# Fitting a minibinder to a GNAT-family acetyltransferase

How do you cover a surface where aromatic rings and aliphatic side chains lie among charges and exposed backbone? Nonpolar groups favor burial, but polar groups that lose water need new partners. This is the problem posed to a 78-residue minibinder by a putative GNAT-family acetyltransferase from Acetoanaerobium.

Target sequence: MHKDINNQLSKLQIREILEEDAVITLKLVLEMADESDNYPFTSEDYAMSIENQRSFINYMNSLDNCIFLGAFIENELCGILYLEGGRRQRTHHICNLGMGVKKEYWNNKIGSALMSKAMEFVYDSEHIAKIDLQVRIDNKYAIALYKKFGFEIEGKNKRALFIDGDFVDYLNMGKVID

Starting binder: SAEELLDQLNPADVVDFMRDAYEEALRYGYTIDELREMFREYIEDNYDVDLSDEELEELFQMMLSFAMFLVLLRYSQL

In silico complex, binder last:
Amino acid sequence: MHKDINNQLSKLQIREILEEDAVITLKLVLEMADESDNYPFTSEDYAMSIENQRSFINYMNSLDNCIFLGAFIENELCGILYLEGGRRQRTHHICNLGMGVKKEYWNNKIGSALMSKAMEFVYDSEHIAKIDLQVRIDNKYAIALYKKFGFEIEGKNKRALFIDGDFVDYLNMGKVID
Amino acid sequence: SAEELLDQLNPADVVDFMRDAYEEALRYGYTIDELREMFREYIEDNYDVDLSDEELEELFQMMLSFAMFLVLLRYSQL
Repeated sequence: MHKDINNQLSKLQIREILEEDAVITLKLVLEMADESDNYPFTSEDYAMSIENQRSFINYMNSLDNCIFLGAFIENELCGILYLEGGRRQRTHHICNLGMGVKKEYWNNKIGSALMSKAMEFVYDSEHIAKIDLQVRIDNKYAIALYKKFGFEIEGKNKRALFIDGDFVDYLNMGKVID
Repeated sequence: SAEELLDQLNPADVVDFMRDAYEEALRYGYTIDELREMFREYIEDNYDVDLSDEELEELFQMMLSFAMFLVLLRYSQL
């Protein structure tokens, strides 16, 4: 009748996404785009080919201040996180963070597991001194997660998007890395 | 290939430009054709390369795909 989510979570593996993961990565992105109104577009708007997804993975993996992580349960990719570092001398110390978890796995600490692995990369790095992100103001779970990892609110982008007749505000959050 | 073309340029700068241009398009309602023209002008203004129309289009589509992916994940879903 229902899955044992705790048993599935005991098999959770956080690892870097590789070129051979391109098909399952694209599948997850399309699923996430259709699952929520938190995204600015839907799967119909999202036209990435498998080849371009592969190229994106290779791009991220070629950079020493970027990381592209997947949360895997057996053969299923359930969540992703990227850190994208700056390439200019004056901003190379800053990474932008993006993250998404498949809706059926929300509130099961997968986001926390992804963040923990990302922070290992950050603390091992010589280059990264700040992480920036944006999050919808009404995403209380994500905001609480980021605060737990030491992110602070640095500002608000009011009316950043207009979705289904409503304005959406975003918070800018940042974490300084000492 | 589009990957080879990107490697002849500054990949991170091109990706940064396209992500920023795509975010502007979402904010101000630019069409994909307008984004393509912005991308062509950016390449022509910043790089001394001689790309065919087909090569430029392949690079544009790859960069648009990267920008869409990066923008999608900036709006966390947990």

Every structure and binding effect described here comes from computational prediction, with no laboratory measurement. Each design is compared with the reference, the best binder so far, and its mutations carry forward only if it becomes the new reference.

## Helix 4 and the tail

Does the design with Glu3 to His, Phe66 to Trp and Leu72 to Phe bind more poorly than the starting reference? No, predicted binding is comparable. In helix 4, Trp66 keeps the contacts with target Ser55, Phe56 and Tyr59 and adds a hydrogen bond to the Asn52 backbone. Phe72 extends to target Met32 and Ala33. The larger rings seem to fit, without net benefit.

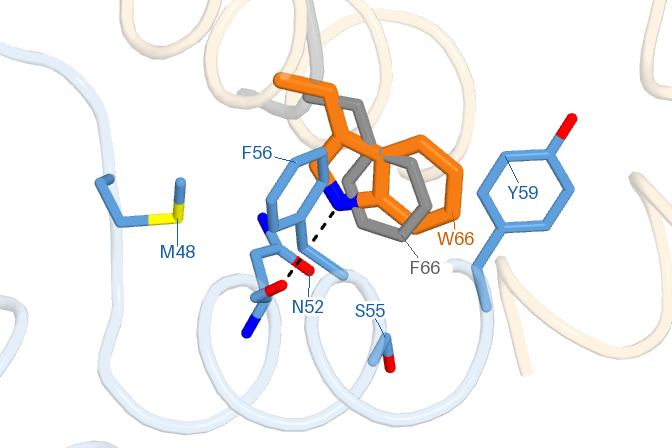
Phe66 to Trp near target Asn52, Phe56 and Tyr59, with the old side chain gray, the new one orange and target residues blue. These views use one predicted model apiece and draw its polar contacts as dashes; the text follows the consensus of the predictions, so the two can differ.

Is binding preserved, improved or reduced following Tyr22 to Phe and Leu70 to Lys? Preserved, in the prediction. Lys70 forms a salt bridge with target Glu84, but binder Arg19 loses its own, so the design may simply exchange one ion pair for another. Phe22 settles against target Phe41.

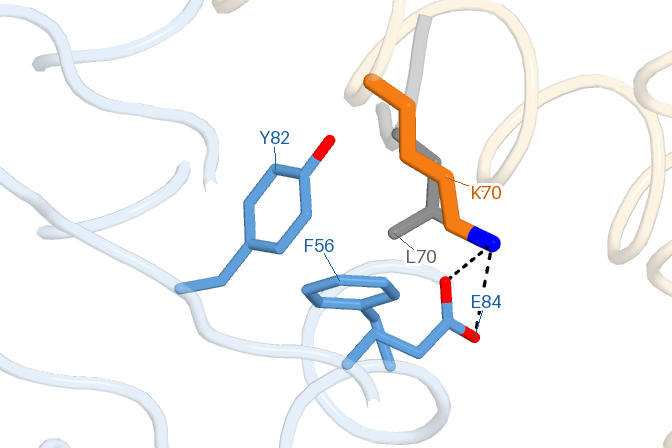
Leu70 to Lys beside target Phe56, Tyr82 and Glu84.

Do Arg74 to Ala and Tyr75 to Phe impair binding? No, modelled binding stays intact. Arg74 only grazes the target's strands, so it probably has little to lose. Phe75 keeps target Tyr170 while trading Pro40 and Leu161 for Asn38, Tyr39 and Gln134.

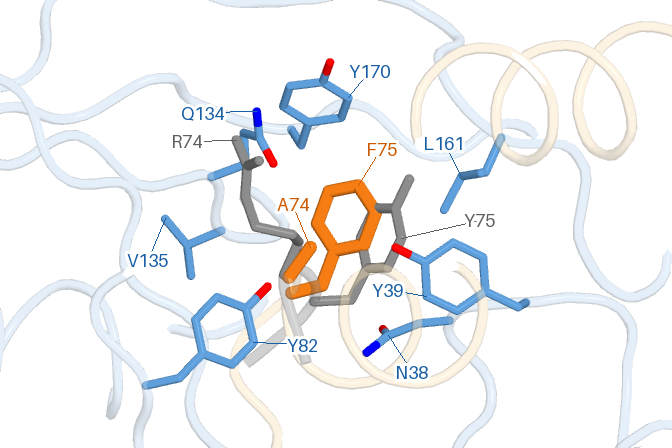
Arg74 to Ala and Tyr75 to Phe near target Tyr39, Gln134 and Tyr170.

Is the binder weaker with Ser76 to Ala and Gln77 to Asn in its tail? No, computed binding is similar. Ala76 gives up the hydrogen bond to target Tyr146. The shorter Asn77 loses target Asn38, Tyr39 and Met99 but retains Trp106 and backbone pairing with Val101, which may suffice.

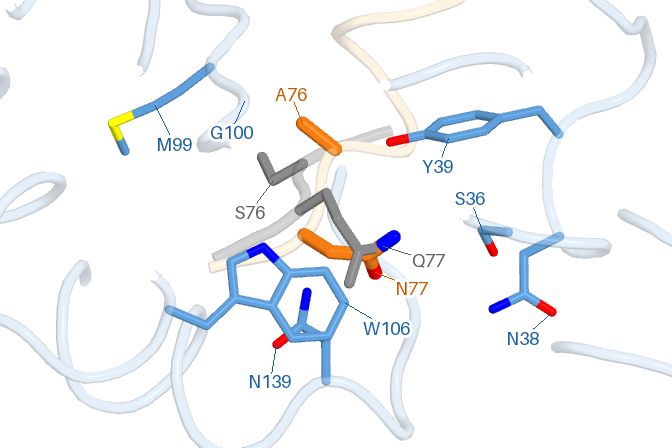
Ser76 to Ala and Gln77 to Asn near target Asn38, Trp106 and Asn139.

What happens following Phe66 to Ile, Gln77 to Tyr and Leu78 to Gln? Predicted binding falls sharply. Ile66 holds only target Phe56, Tyr77 loses backbone pairing with target Met99 and Val101, and Gln78 leaves leucine's largely nonpolar site. Any of these could contribute.

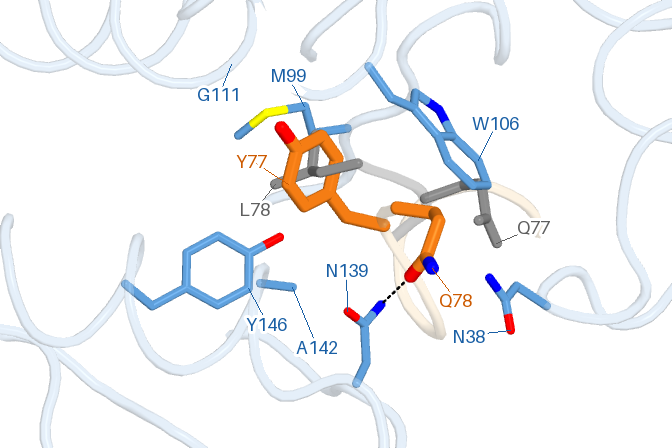
Gln77 to Tyr and Leu78 to Gln near target Met99, Trp106 and Asn139.

Do Val15 to Leu and Leu78 to Lys impair binding? No, it is predicted to hold. Leu15 meets target Tyr59 as valine does. Lys78 abandons the nonpolar contacts and lies near positively charged target Arg136, suggesting that the terminal leucine is dispensable.

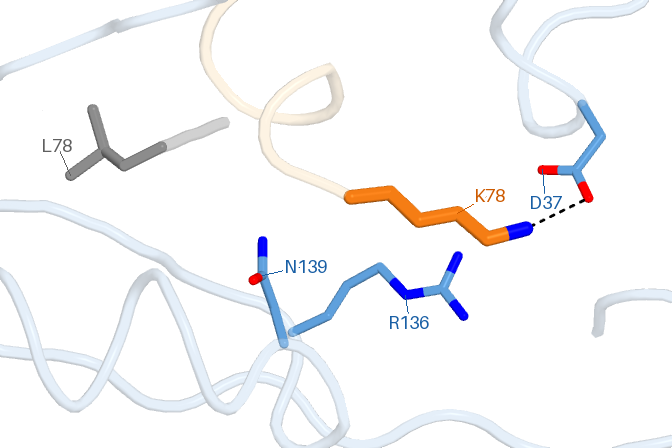
Leu78 to Lys near target Asp37 and Arg136, with the old binder overlaid on the new pose.

## Around target Tyr59 and the strands

Would a colleague be justified in expecting poorer binding from Val15 to Trp and Asp16 to Arg? Yes, predicted binding is weaker. In helix 2, Trp15 reaches beyond target Tyr59 to Phe56, Glu84 and Arg87. However, position 16, previously without a steady partner, now brings positive charge near target Arg88. Repulsion or the ring's bulk may outweigh the added contact.

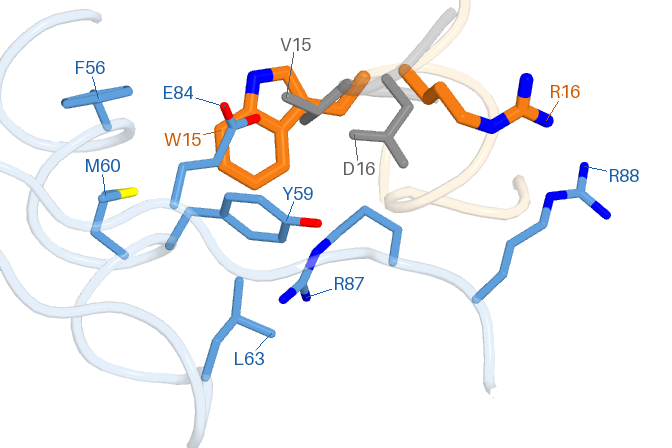
Val15 to Trp and Asp16 to Arg near target Tyr59, Arg87 and Arg88.

Is binding preserved, improved or reduced following Glu3 to Arg and Arg74 to Lys? Improved, by prediction, and this design becomes the reference. Both old side chains only brush the target. Arg3, in helix 1, now hydrogen-bonds to target Asn58 and rests against Tyr59, while Lys74 lies against target Gln134. Either firmer contact could explain the gain.

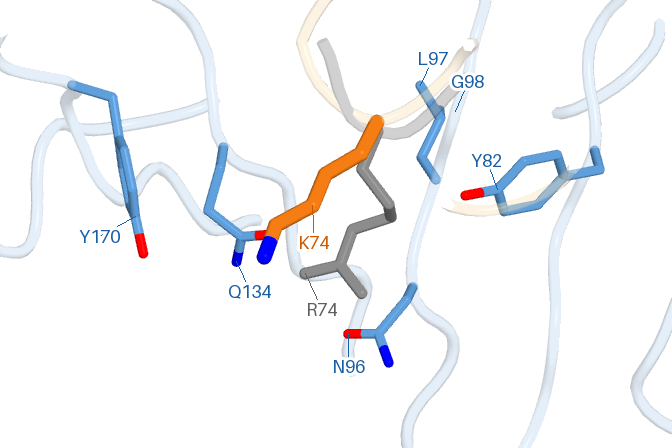
Arg74 to Lys near target Tyr82, Gly98 and Gln134.

Do Val15 to Ser and Ser76 to Trp impair binding? Yes, modelled binding suffers greatly. Ser15 scarcely reaches target Tyr59. Trp76 leaves target Tyr146 for a broad patch including Met32, Tyr39 and Trp106. These new contacts may come at the cost of disturbing the tail.

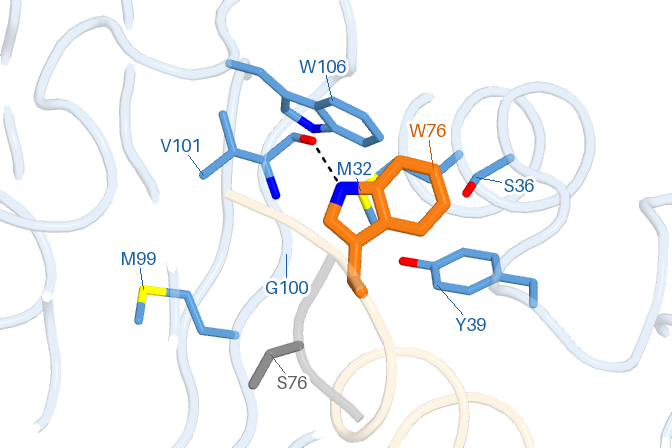
Ser76 to Trp among target Met32, Tyr39, Val101 and Trp106.

Does the design with Asp13 to Arg, Arg27 to Tyr and Phe66 to Arg bind more poorly? Yes, far more poorly in the prediction. Arg13 replaces a salt bridge to target Arg88 with a like-charge encounter, and Arg66 puts a charge against target Phe56 and Tyr59, where a ring had been. Both are plausible costs, while position 27 stays peripheral.

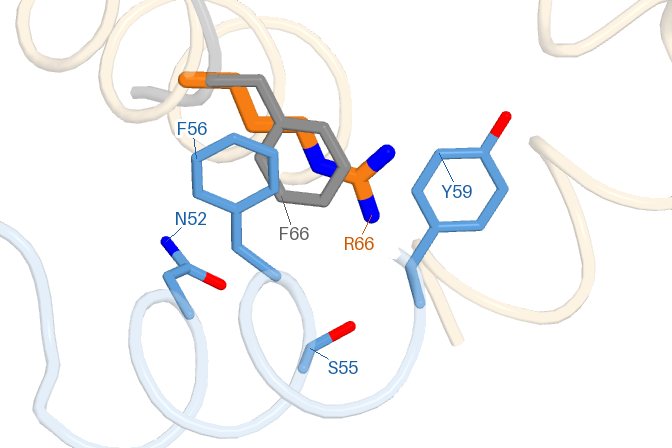
Phe66 to Arg beside target Ser55, Phe56 and Tyr59.

How does binding respond to Arg3 to Trp and Leu73 to Met? It is predicted to weaken. Trp3 still touches target Asn58 but loses the hydrogen bond. Met73 keeps backbone pairing with target Met99 and most of leucine's neighbors, though its flexible chain may cost more to hold still.

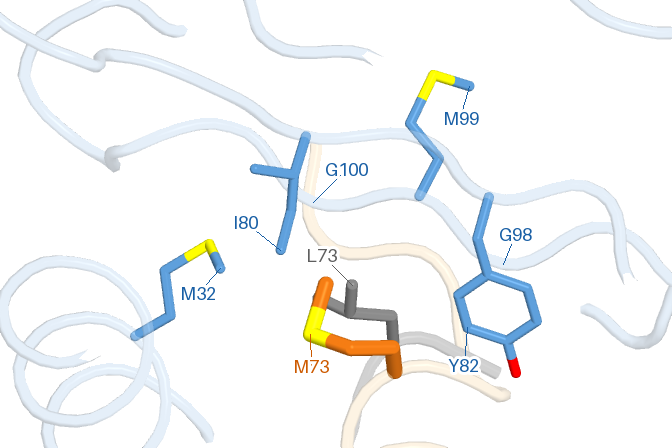
Leu73 to Met near target Ile80, Tyr82 and Met99.

## Along helix 4 and the neighboring target loops

Do Leu72 to Arg, Lys74 to Arg and Leu78 to Asn impair binding? Yes, computed binding drops steeply. Arg72 loses nonpolar contact with target Val29 and Met32, Arg74 loosens from target Gln134, and Asn78 only skims the surface. Placing charge in the greasy site at position 72 is a likely penalty, though it is not tested alone.

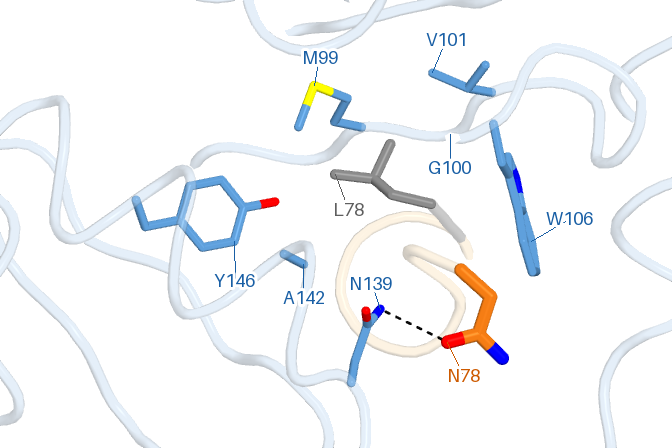
Leu78 to Asn near target Val101, Trp106 and Asn139.

Is the binder weaker with Tyr22 to Thr, Leu64 to Thr and Ser76 to Phe? Yes, it is predicted to be much weaker. The threonines lose a faint contact with target Phe41 and a firmer one with Ala47, respectively. Phe76 moves from target Tyr146 toward Met32 and Tyr39, as tryptophan does, again suggesting that bulk misplaces the tail.

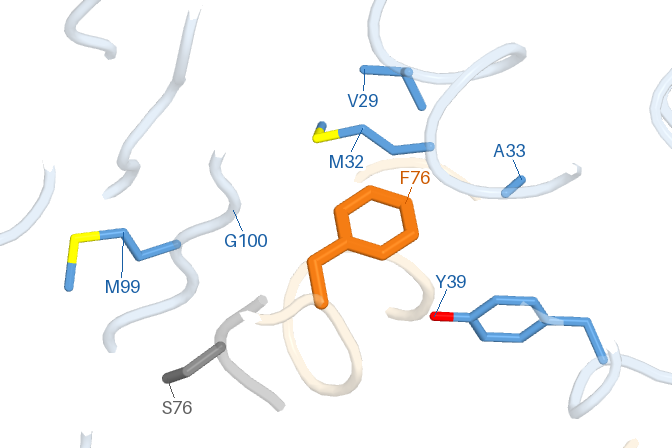
Ser76 to Phe near target Val29, Met32 and Tyr39, with the old binder overlaid on the new pose.

Is binding preserved, improved or reduced following Ala25 to Leu and Gln61 to Leu? Reduced, in the model. Leu25 gains only a glancing contact with target Pro40. Leu61 touches target Ala47 but cannot reproduce glutamine's hydrogen bond to its backbone, which may explain the decline.

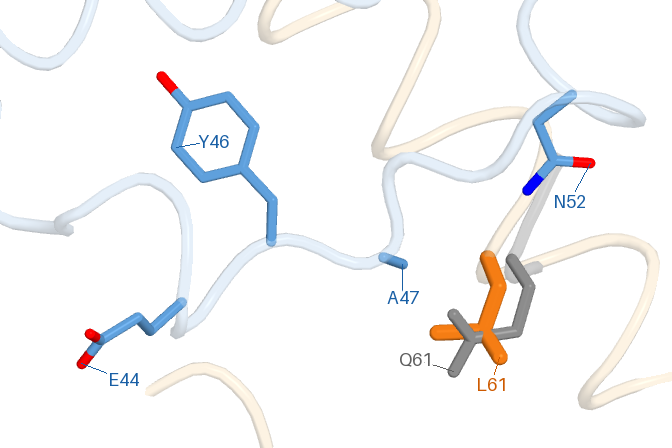
Gln61 to Leu beside target Tyr46 and Ala47.

Do Ala12 to Gln, Asp13 to Glu and Phe69 to Thr impair binding? No, predicted binding improves, making this the reference. Gln12 extends from target Arg87 to Tyr59 and Leu63, and Glu13 keeps the salt bridge to target Arg88. Thr69 retains target Phe56 but sheds Val29 and Gln53, and binder Ser76 loses its hydrogen bonds. The contacts leave the source of the gain unclear.

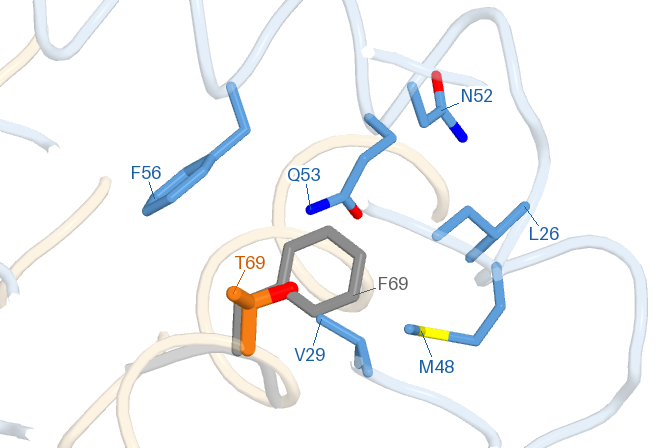
Phe69 to Thr near target Val29, Gln53 and Phe56.

Does the design with Leu64 to Pro, Phe66 to Trp and Leu70 to Glu bind more poorly? Yes, predicted binding is far poorer, and the binder cannot be placed reliably enough to read contacts. Proline may disrupt helix 4, and Glu70 would put an acid where leucine meets target Glu84. Trp66, tolerated earlier, is a weaker suspect.

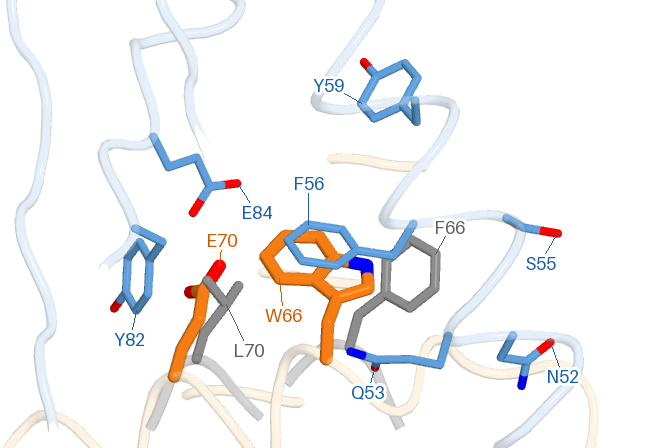
Phe66 to Trp and Leu70 to Glu with target Phe56, Tyr82 and Glu84.

What happens following Leu72 to Ile and Leu78 to Asn? Predicted binding improves, and both mutations enter the reference. Ile72 keeps target Val29, Met32, Ala33 and Tyr39. Asn78 gives up target Tyr141 and Ala142 but stays against Met99 and Val101 and hydrogen-bonds to Tyr146. Asn78 also appears in the much poorer Arg72 design, so its value may depend on its neighbors.

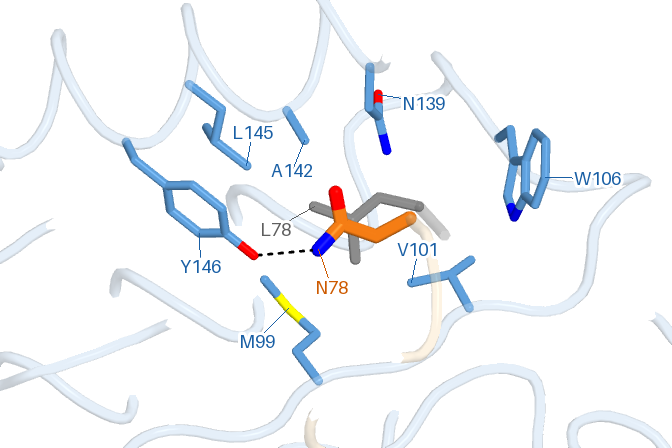
Leu78 to Asn near target Met99, Val101 and Tyr146.

## The whole interface

The best design overall is: SARELLDQLNPQEVVDFMRDAYEEALRYGYTIDELREMFREYIEDNYDVDLSDEELEELFQMMLSFAMTLVILKYSQN

It carries Arg3, Gln12, Glu13, Thr69, Ile72, Lys74 and Asn78, and is predicted to bind far better than the start.

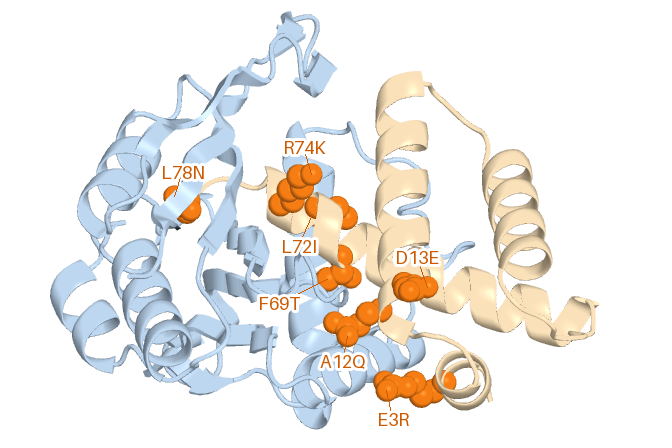
The final complex, with the target pale blue, the binder pale orange and side chains that differ from the start as orange spheres.

What does this target want? Mutations come in groups here, so preferences at single positions are inferences. The predictions favor an unbroken helix 4 with an aromatic residue at 66 against target Phe56 and Tyr59, a nonpolar residue at 72, and leucines at 70 and 73 along the strands, though Lys70 is tolerated. Threonine suffices at 69, where it hydrogen-bonds to target Gln53 in the final complex.

Around that core, they favor matched polar groups: Arg3 for target Asn58, Gln12 beside target Arg87, an acid at 13 for target Arg88, Gln61 for the target Ala47 backbone, and Lys74 beside target Gln134. The tail fares best with a small residue at 76 and backbone pairing between 77 and target Val101, while 78 can be polar. The predictions discourage arginine at 13, 16, 66 or 72, large rings at 76, and the combination of proline at 64 with an acid at 70.